The target is an HdeA/HdeB family protein from Roseobacteraceae.

Target sequence: MRNLTIASCLSLVVLSSPVFADKAEECQLQADIVTRATELRIERNSQKKTLEIMTSGEDEAVAEAYIGAVPAIVDWIYTLKRKELKQEVGPGESYYSSCVAQ

Starting nanobody sequence: EVQLLESGGGLVQPGGSLRLSCAASGFTFSDYGMSWVRQAPGKGPEWVSGISKDGSRTYYADSVKGRFTISRDNSKNTLYLQMNSLRAEDTAVYYCARALLPGGPGPGSFGYRGQGTLVTVSS

Predicted starting complex, target first:
């Protein structure tokens, strides 16, 4: 099979070392979590309820690799003032911009 | 230039303990939260633990709660991870990471991780 090729595909999947996403993708995954916590807080969920939702394993905004970081992000979002949450450029977008600029 | 240097990894039997250190330079260490991220062979990265800039708040992934303790010494610009009751599934390269923003959460920024230190838990 000509694919010398096939071997290359194989390496991507299983023991492939590059398991880190590229910078923009990692920044977006983290920013999605920030945005989700912001949305839930704007909807007036308690911090405890937000944490329960986002760590349930059923919240599609939270990539599995980052479920462990949710408590820290939620803590931070719940310290912000309401005007900071409701800005047109919200905390998630600001997080993303700062992340990619690094 | 931000520099982070992990140390303290090694080979240990299940049930054993290790203490990892991370020496920081190139930024005001006490202004930033810090975290530990690990990557097991062939797996994606996993956030392990985080600590606020003054150490007053600590956070742990469920997989390590009760076994691992994060701490920092701002006078020495050093972050620590005490790992107890180690298990085979703790085998990974451990990276320390600085939070993206001053005072913000520390899930580990993409460009602010060290080179890592290998922890192998095996009989």
């Amino acid at each position: 099979m000509r694919n010398l090729t096939i071997a290359s595909c194989l390496s991507l999947v299983v023991l492939s070392s590059p398991v880190f996403a590229d910078k923009a993708e990692e920044c977006q995954l983290q920013a999605d979590i920030v945005t989700r916590a912001t949305e839930l807080r704007i909807e007036r969920n308690s911090q405890k309820k937000t944490l329960e939702i986002m760590t349930s394993g059923e919240d599609e905004a939270v990539a599995e690799a980052y479920i462990g970081a949710v408590p820290a992000i939620v803590d931070w979002i719940y310290t912000l003032k309401r005007k900071e949450l409701k800005q047109e450029v919200g905390p998630g977008e600001s997080y993303y911009s700062s992340c990619v600029a690094q | 230039e931000v520099q982070l240097l992990e140390s303290g990894g090694g080979l240990v039997q299940p049930g054993g303990s290790l203490r990892l250190s991370c020496a920081a330079s190139g930024f005001t260490f006490s202004d930033y939260g810090m975290s530990w991220v690990r990557q097991a062979p062939g797996k994606g990265p996993e956030w392990v633990s985080g600590i606020s800039k003054d150490g007053s708040r600590t956070y742990y992934a469920d997989s390590v709660k009760g076994r691992f303790t994060i701490s920092r010494d701002n006078s020495k610009n050093t972050l620590y991870l005490q790992m107890n009751s180690l298990r085979a599934e703790d085998t990974a390269v451990y990276y320390c990471a600085r939070a993206l923003l001053p005072g913000g959460p520390g899930p580990g920024s993409f460009g602010y991780r060290g080179q890592g230190t290998l922890v192998t838990v095996s009989s």

Every gain, loss or lack of change described here is a computed estimate rather than a measurement, as is every structure.

The first mutant is P107->I, in the binder's CDR3 loop (residues are numbered sequentially along each chain). The proline only grazes target Q30, A69 and Y95. With isoleucine, predicted binding is stronger, and this mutant becomes the current lead. The new side chain settles against target Q30, I73 and Y95, probably filling a partly hydrophobic space that proline is too compact to occupy.

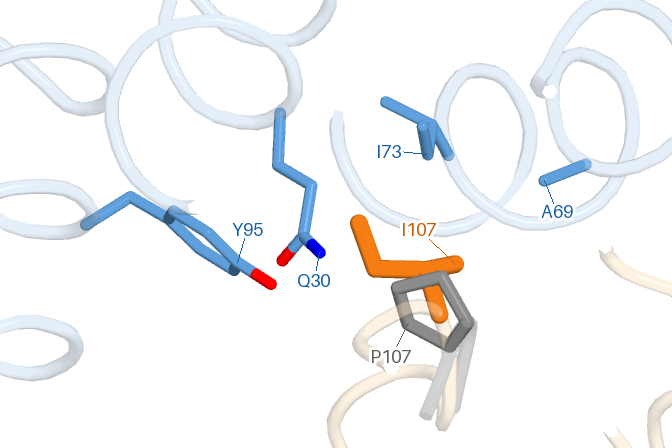
P107->I beside target Q30, A69, I73 and Y95, with the old side chain in gray, the new one in orange and target residues in blue. These views use one predicted model apiece and draw its polar contacts as dashes; the discussion ignores those that don't recur across predictions.

L100->T changes a CDR3 leucine that rests on target Y95, S98, C99 and Q102. Predicted binding is about the same, so leucine stays. Threonine keeps all of these neighbors except Q102. Elsewhere, binder L101 gains contact with target W76 and Y95, and binder S109 hydrogen-bonds to target Q102, which may offset the shorter side chain's lost reach.

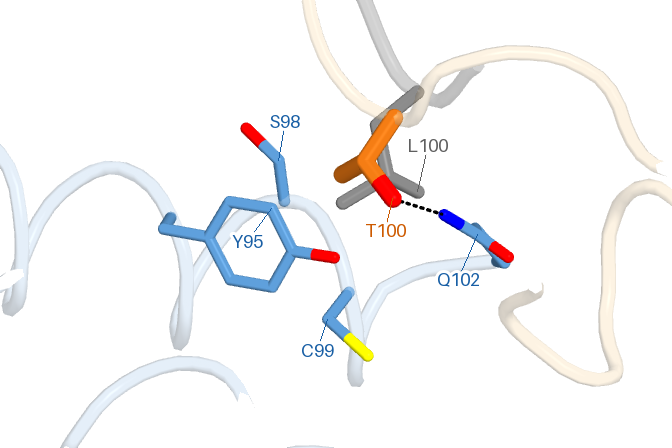
L100->T with target Y95, S98, C99 and Q102.

L100->V/F110->Y/G111->S/Y112->L alters the same leucine along with the end of CDR3. In the current lead, F110 lies against target K23 and E26, G111 has no steady partner, and Y112 meets target Q102. The combination makes predicted binding stronger, and all four changes are carried forward.

V100 holds target Y95, S98 and C99, Y110 keeps only target K23, S111 makes glancing contacts, and L112 stays on target Q102. The binder also shifts as a whole: its L101 reaches target W76, while its framework W47 loses a backbone hydrogen bond to target A65. With so much moving, no single change can be credited.

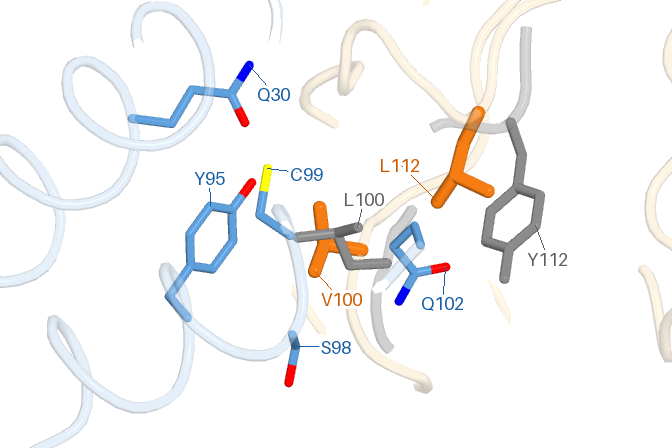
L100->V and Y112->L with target Q30, Y95, S98, C99 and Q102.

V100->T puts a hydroxyl in place of one methyl on the valine that touches target Y95, S98 and C99. Predicted binding is weaker, and valine is retained. Threonine preserves those contacts and even adds a hydrogen bond to target Y95 and a backbone one to target Q102. Since the two side chains are nearly the same shape, the likely cost is polarity: the new bonds may not repay stripping water from the hydroxyl.

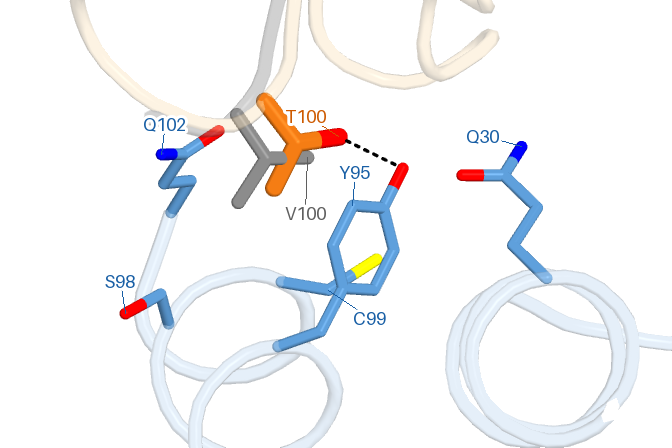
V100->T among target Q30, Y95, S98, C99 and Q102.

In I107->P/L112->Y, the outgoing isoleucine contacts target Q30, A69, I73 and Y95, and the leucine contacts target Q102. This mutant has much weaker predicted binding and is dropped. Proline reaches only target Q30 and Y66, while tyrosine stays on Q102. New framework contacts with target V19 and F20 do not compensate. Losing the hydrophobic fit at binder position 107 is the probable cause, in line with the first mutant, though the tyrosine may contribute.

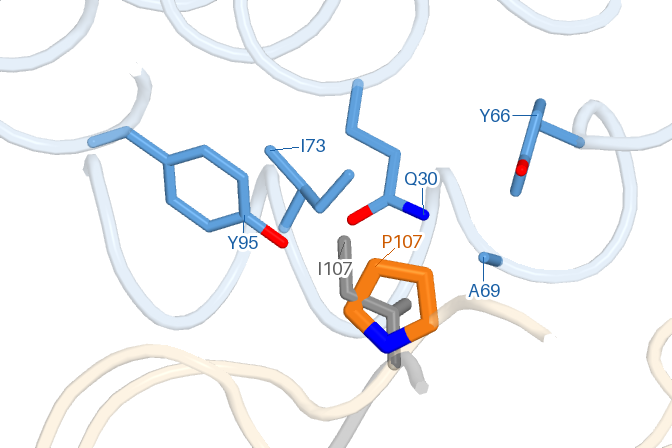
I107->P with target Q30, Y66, A69, I73 and Y95.

P105->F/L112->Y pairs the same change beside target Q102 with one at a CDR3 proline nestled against target A72, I73 and W76. Predicted binding comes out much weaker, leaving the current lead in place. Phenylalanine touches target A72 and W76 but loses I73, and tyrosine again keeps Q102. The proline's rigid ring may set the shape of the loop, but this pair cannot separate the two effects.

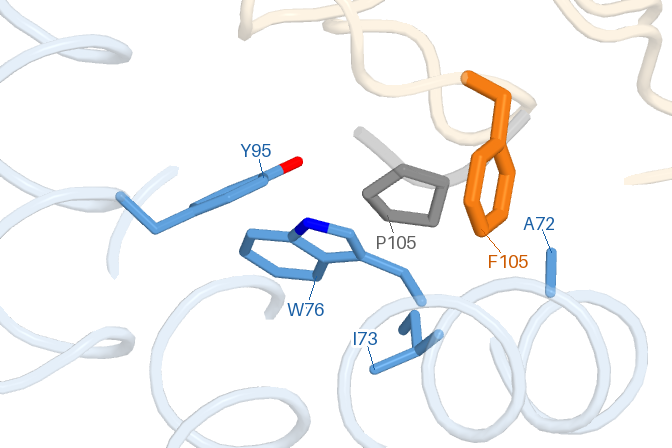
P105->F with target A72, I73, W76 and Y95.

G108->T adds a side chain to a CDR3 glycine whose backbone hydrogen-bonds to target Q30. The result is weaker predicted binding, so glycine remains. The hydrogen bond survives, and the binder even gains contacts elsewhere with target F20 and S98, so the contacts do not explain the loss. One possibility is that the loop prefers a backbone shape that a branched residue adopts less easily.

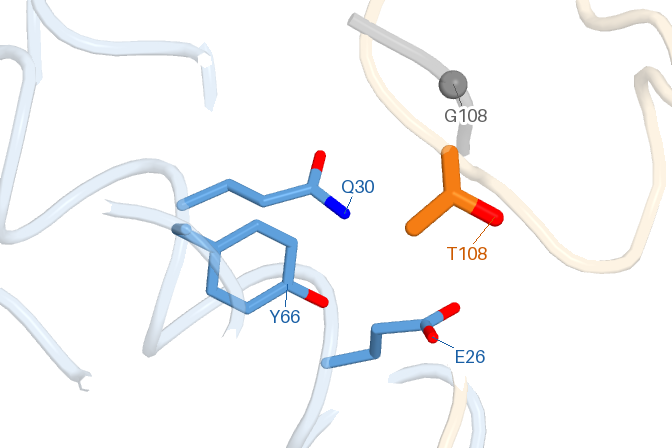
G108->T near target E26, Q30 and Y66.

P105->V changes only the proline that sits on target A72, I73 and W76. Predicted binding weakens, and the change is not kept. Valine holds on to target A72 alone. Similar size and hydrophobicity are apparently not enough here. Proline rings often stack well on aromatic side chains such as target W76, and they also restrain the backbone, so valine may forfeit both benefits.

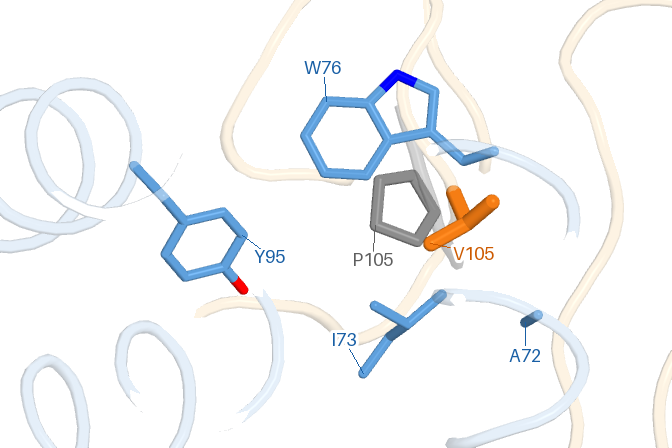
P105->V with target A72, I73, W76 and Y95.

L101->F/Y110->F acts on both sides of CDR3, where the leucine touches target W76 and the tyrosine touches target K23. Predicted binding is stronger, making this the current lead. F101 spans target W76 and Y95, F110 lies against target E26, and binder W47 regains its backbone hydrogen bond to target A65. A phenyl ring plausibly suits the two aromatic neighbors better than leucine does, although neither change is tested alone.

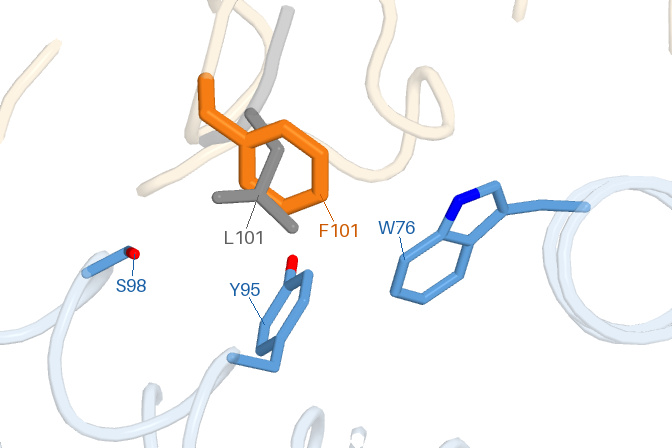
L101->F with target W76, Y95 and S98.

Y59->F/I107->F/G108->V/F110->R involves CDR2 as well as CDR3. Y59, in CDR2, lies over target P71, A72 and D75 and hydrogen-bonds to D75. I107 contacts target Q30, Y66, I73 and Y95, G108 bonds through its backbone to target Q30, and F110 touches target E26. Together the changes give much weaker predicted binding, and none is adopted.

F59 keeps its neighbors but loses the hydrogen bond. F107 adds target A69, V108 adds target Y66, and R110 bonds to the backbone of target F20 and A21, while binder R113 forms a salt bridge with target E26. The missing hydroxyl, crowding at 107 or the loss of glycine at 108 could each outweigh these added contacts.

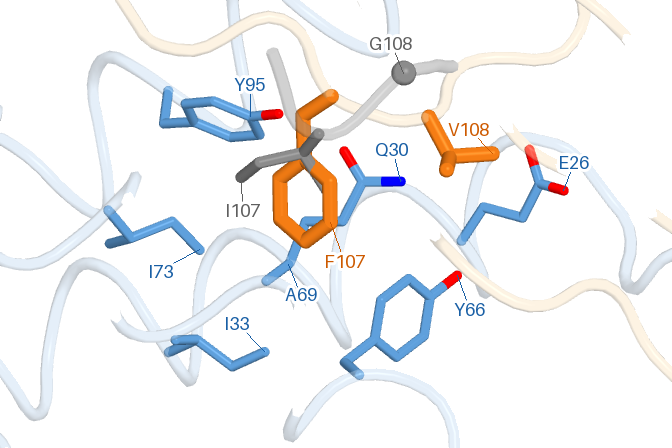
I107->F and G108->V with target residues including Q30, Y66, A69, I73 and Y95.

S109->N lengthens a CDR3 serine that just brushes target C99 and Q102. Predicted binding is essentially unchanged, and serine stays. Asparagine hydrogen-bonds to target Q102 and to the backbone of target C99. These bonds probably replace similar ones to water, leaving little net benefit.

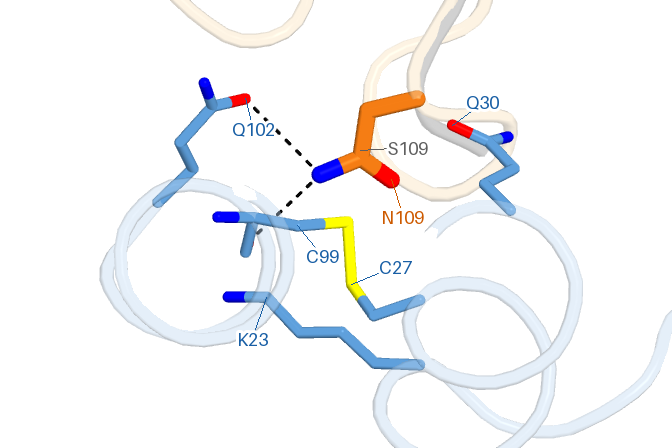
S109->N with target K23, C27, Q30, C99 and Q102.

P105->F/F110->L/S111->A/L112->Y changes four CDR3 residues. In the current lead, the proline meets target A72 and W76, and the other three meet target E26, K23 and Q102, respectively. Predicted binding is weaker, so the mutant is set aside. The first three replacements keep the same partners, but Y112 finds no stable contact. Binder I107 also trades target Y95 for A69, and binder F101 picks up target S98. The loop may seat differently without its proline, though the cause is not isolated.

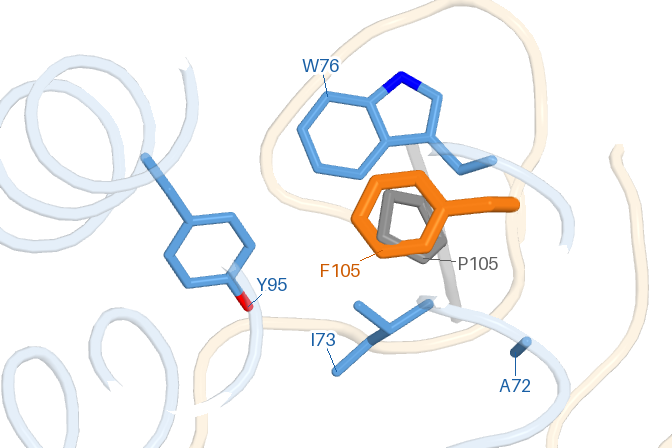
P105->F beside target A72, I73, W76 and Y95.

I107->W/F110->Y replaces the isoleucine among target Q30, Y66, I73 and Y95 and the phenylalanine on target E26. Predicted binding becomes much weaker, and the current lead stands. Tryptophan reaches target I33 and A69 but gives up Y95, while tyrosine spreads over target F20 through K23 as well as E26. The indole may be too bulky for the space isoleucine fills, although the added hydroxyl at binder position 110 could also carry a cost.

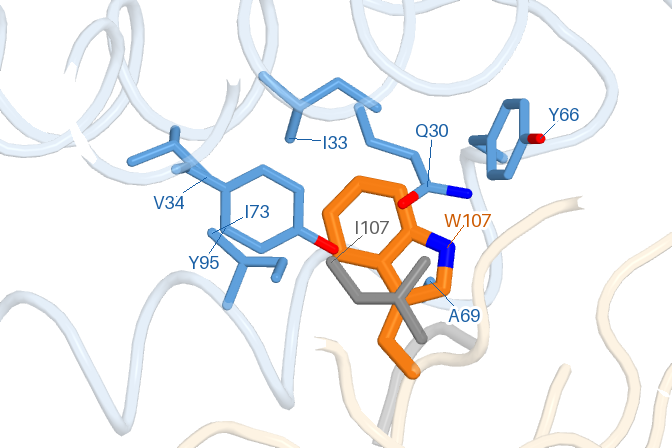
I107->W with target Q30, I33, V34, Y66, A69, I73 and Y95.

Y59->F/F101->N/F110->H/L112->Y changes the tyrosine bonded to target D75, the ring across target W76 and Y95, and the residues touching target E26 and Q102. Much weaker predicted binding follows, and the set is discarded. F59 cannot hydrogen-bond to target D75, and N101 only skims the aromatic pair. Binder H110, S111 and Y112 gain hydrogen bonds, including ones to target A21, K23 and Q102, respectively. These seem a poor exchange for the lost aromatic contact and the D75 bond, but each change's share is unknown.

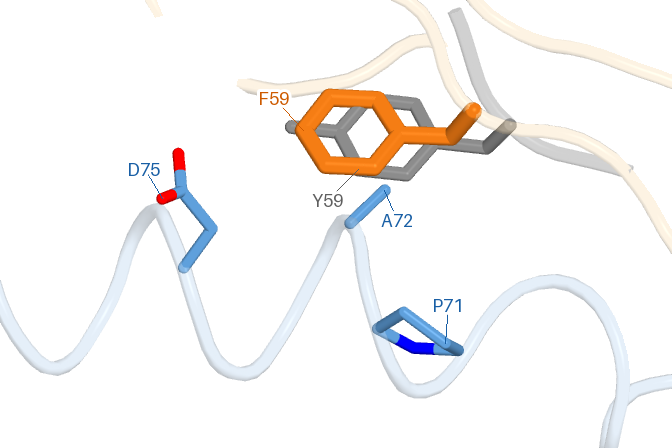
Y59->F with target P71, A72 and D75.

L112->N swaps the leucine beside target Q102 for a polar residue of similar size. Predicted binding holds about level, so leucine is kept. Asparagine hydrogen-bonds to the same glutamine, suggesting that a polar bond and a nonpolar contact are worth about the same here.

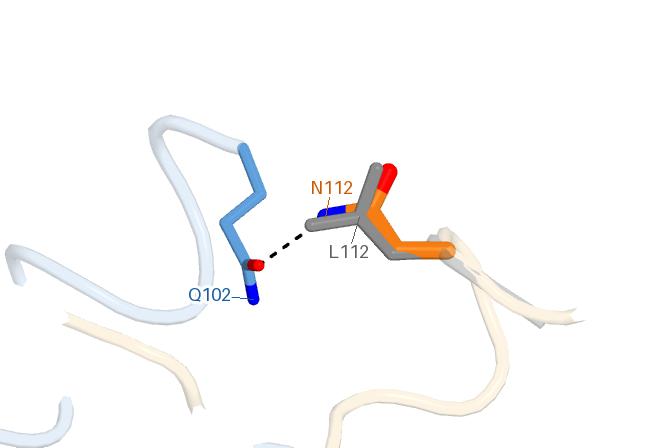
L112->N with target Q102.

F110->P replaces the CDR3 phenylalanine that leans on target E26. Predicted binding is stronger, and the change is kept. Proline tucks against target K23, E26, C27 and C99. Binder S109 now hydrogen-bonds to target Q102, and binder S111 takes over the contact with that residue from L112. The compact ring probably lets this stretch sit closer to the target's helices, and it may stiffen the loop too.

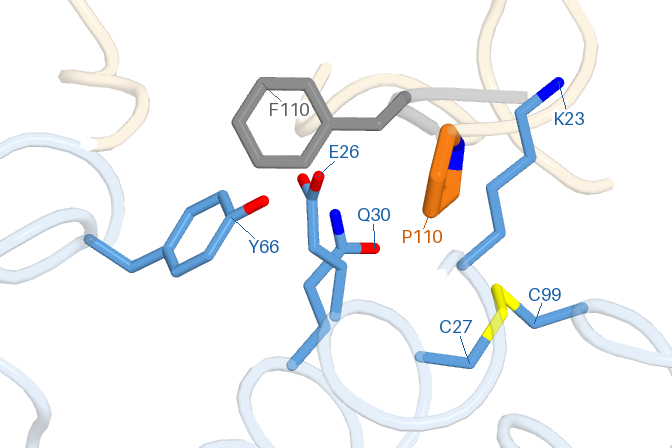
F110->P with target K23, E26, C27, Q30, Y66 and C99.

The best design overall carries L100->V/L101->F/P107->I/F110->P/G111->S/Y112->L. Its predicted binding is much stronger than that of the starting nanobody, and its interface is modelled with confidence.

Final sequence: EVQLLESGGGLVQPGGSLRLSCAASGFTFSDYGMSWVRQAPGKGPEWVSGISKDGSRTYYADSVKGRFTISRDNSKNTLYLQMNSLRAEDTAVYYCARAVFPGGPGIGSPSLRGQGTLVTVSS

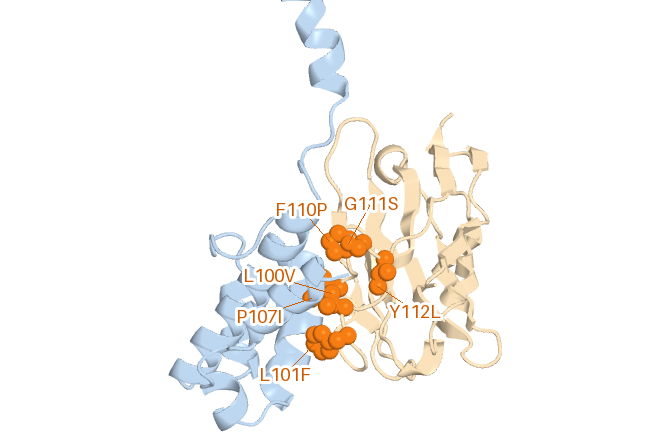
The whole final complex, with the target in pale blue, the binder in pale orange and the side chains that differ from the start as orange spheres.

Against this target, the predictions favor a CDR3 that lays closely fitting nonpolar side chains on the helices. The clearest evidence, from single changes, supports isoleucine at binder position 107 against target Q30, I73 and Y95, proline at 110 against target K23, E26, C27 and C99, and proline at 105 on target A72 and W76. Valine is preferred to threonine at binder position 100, beside target Y95, S98 and C99, as is glycine at 108, where the backbone bonds to target Q30.

Phenylalanine at binder position 101, across target W76 and Y95, and tyrosine at 59, bonded to target D75, also appear favored, though only from combined changes. The final model retains binder R57's salt bridge to target D75 and binder W47's contacts with target A65, Y66, G68 and A69, but neither residue is varied.

The predictions argue against replacing binder P105 and, less directly, against aromatic rings at 107 or tyrosine at 112, which always arrive with other changes. Extra hydrogen bonds at binder positions 100, 109 and 112 bring no predicted gain, so a snug hydrophobic fit and a preserved loop shape look more valuable than additional polar contacts.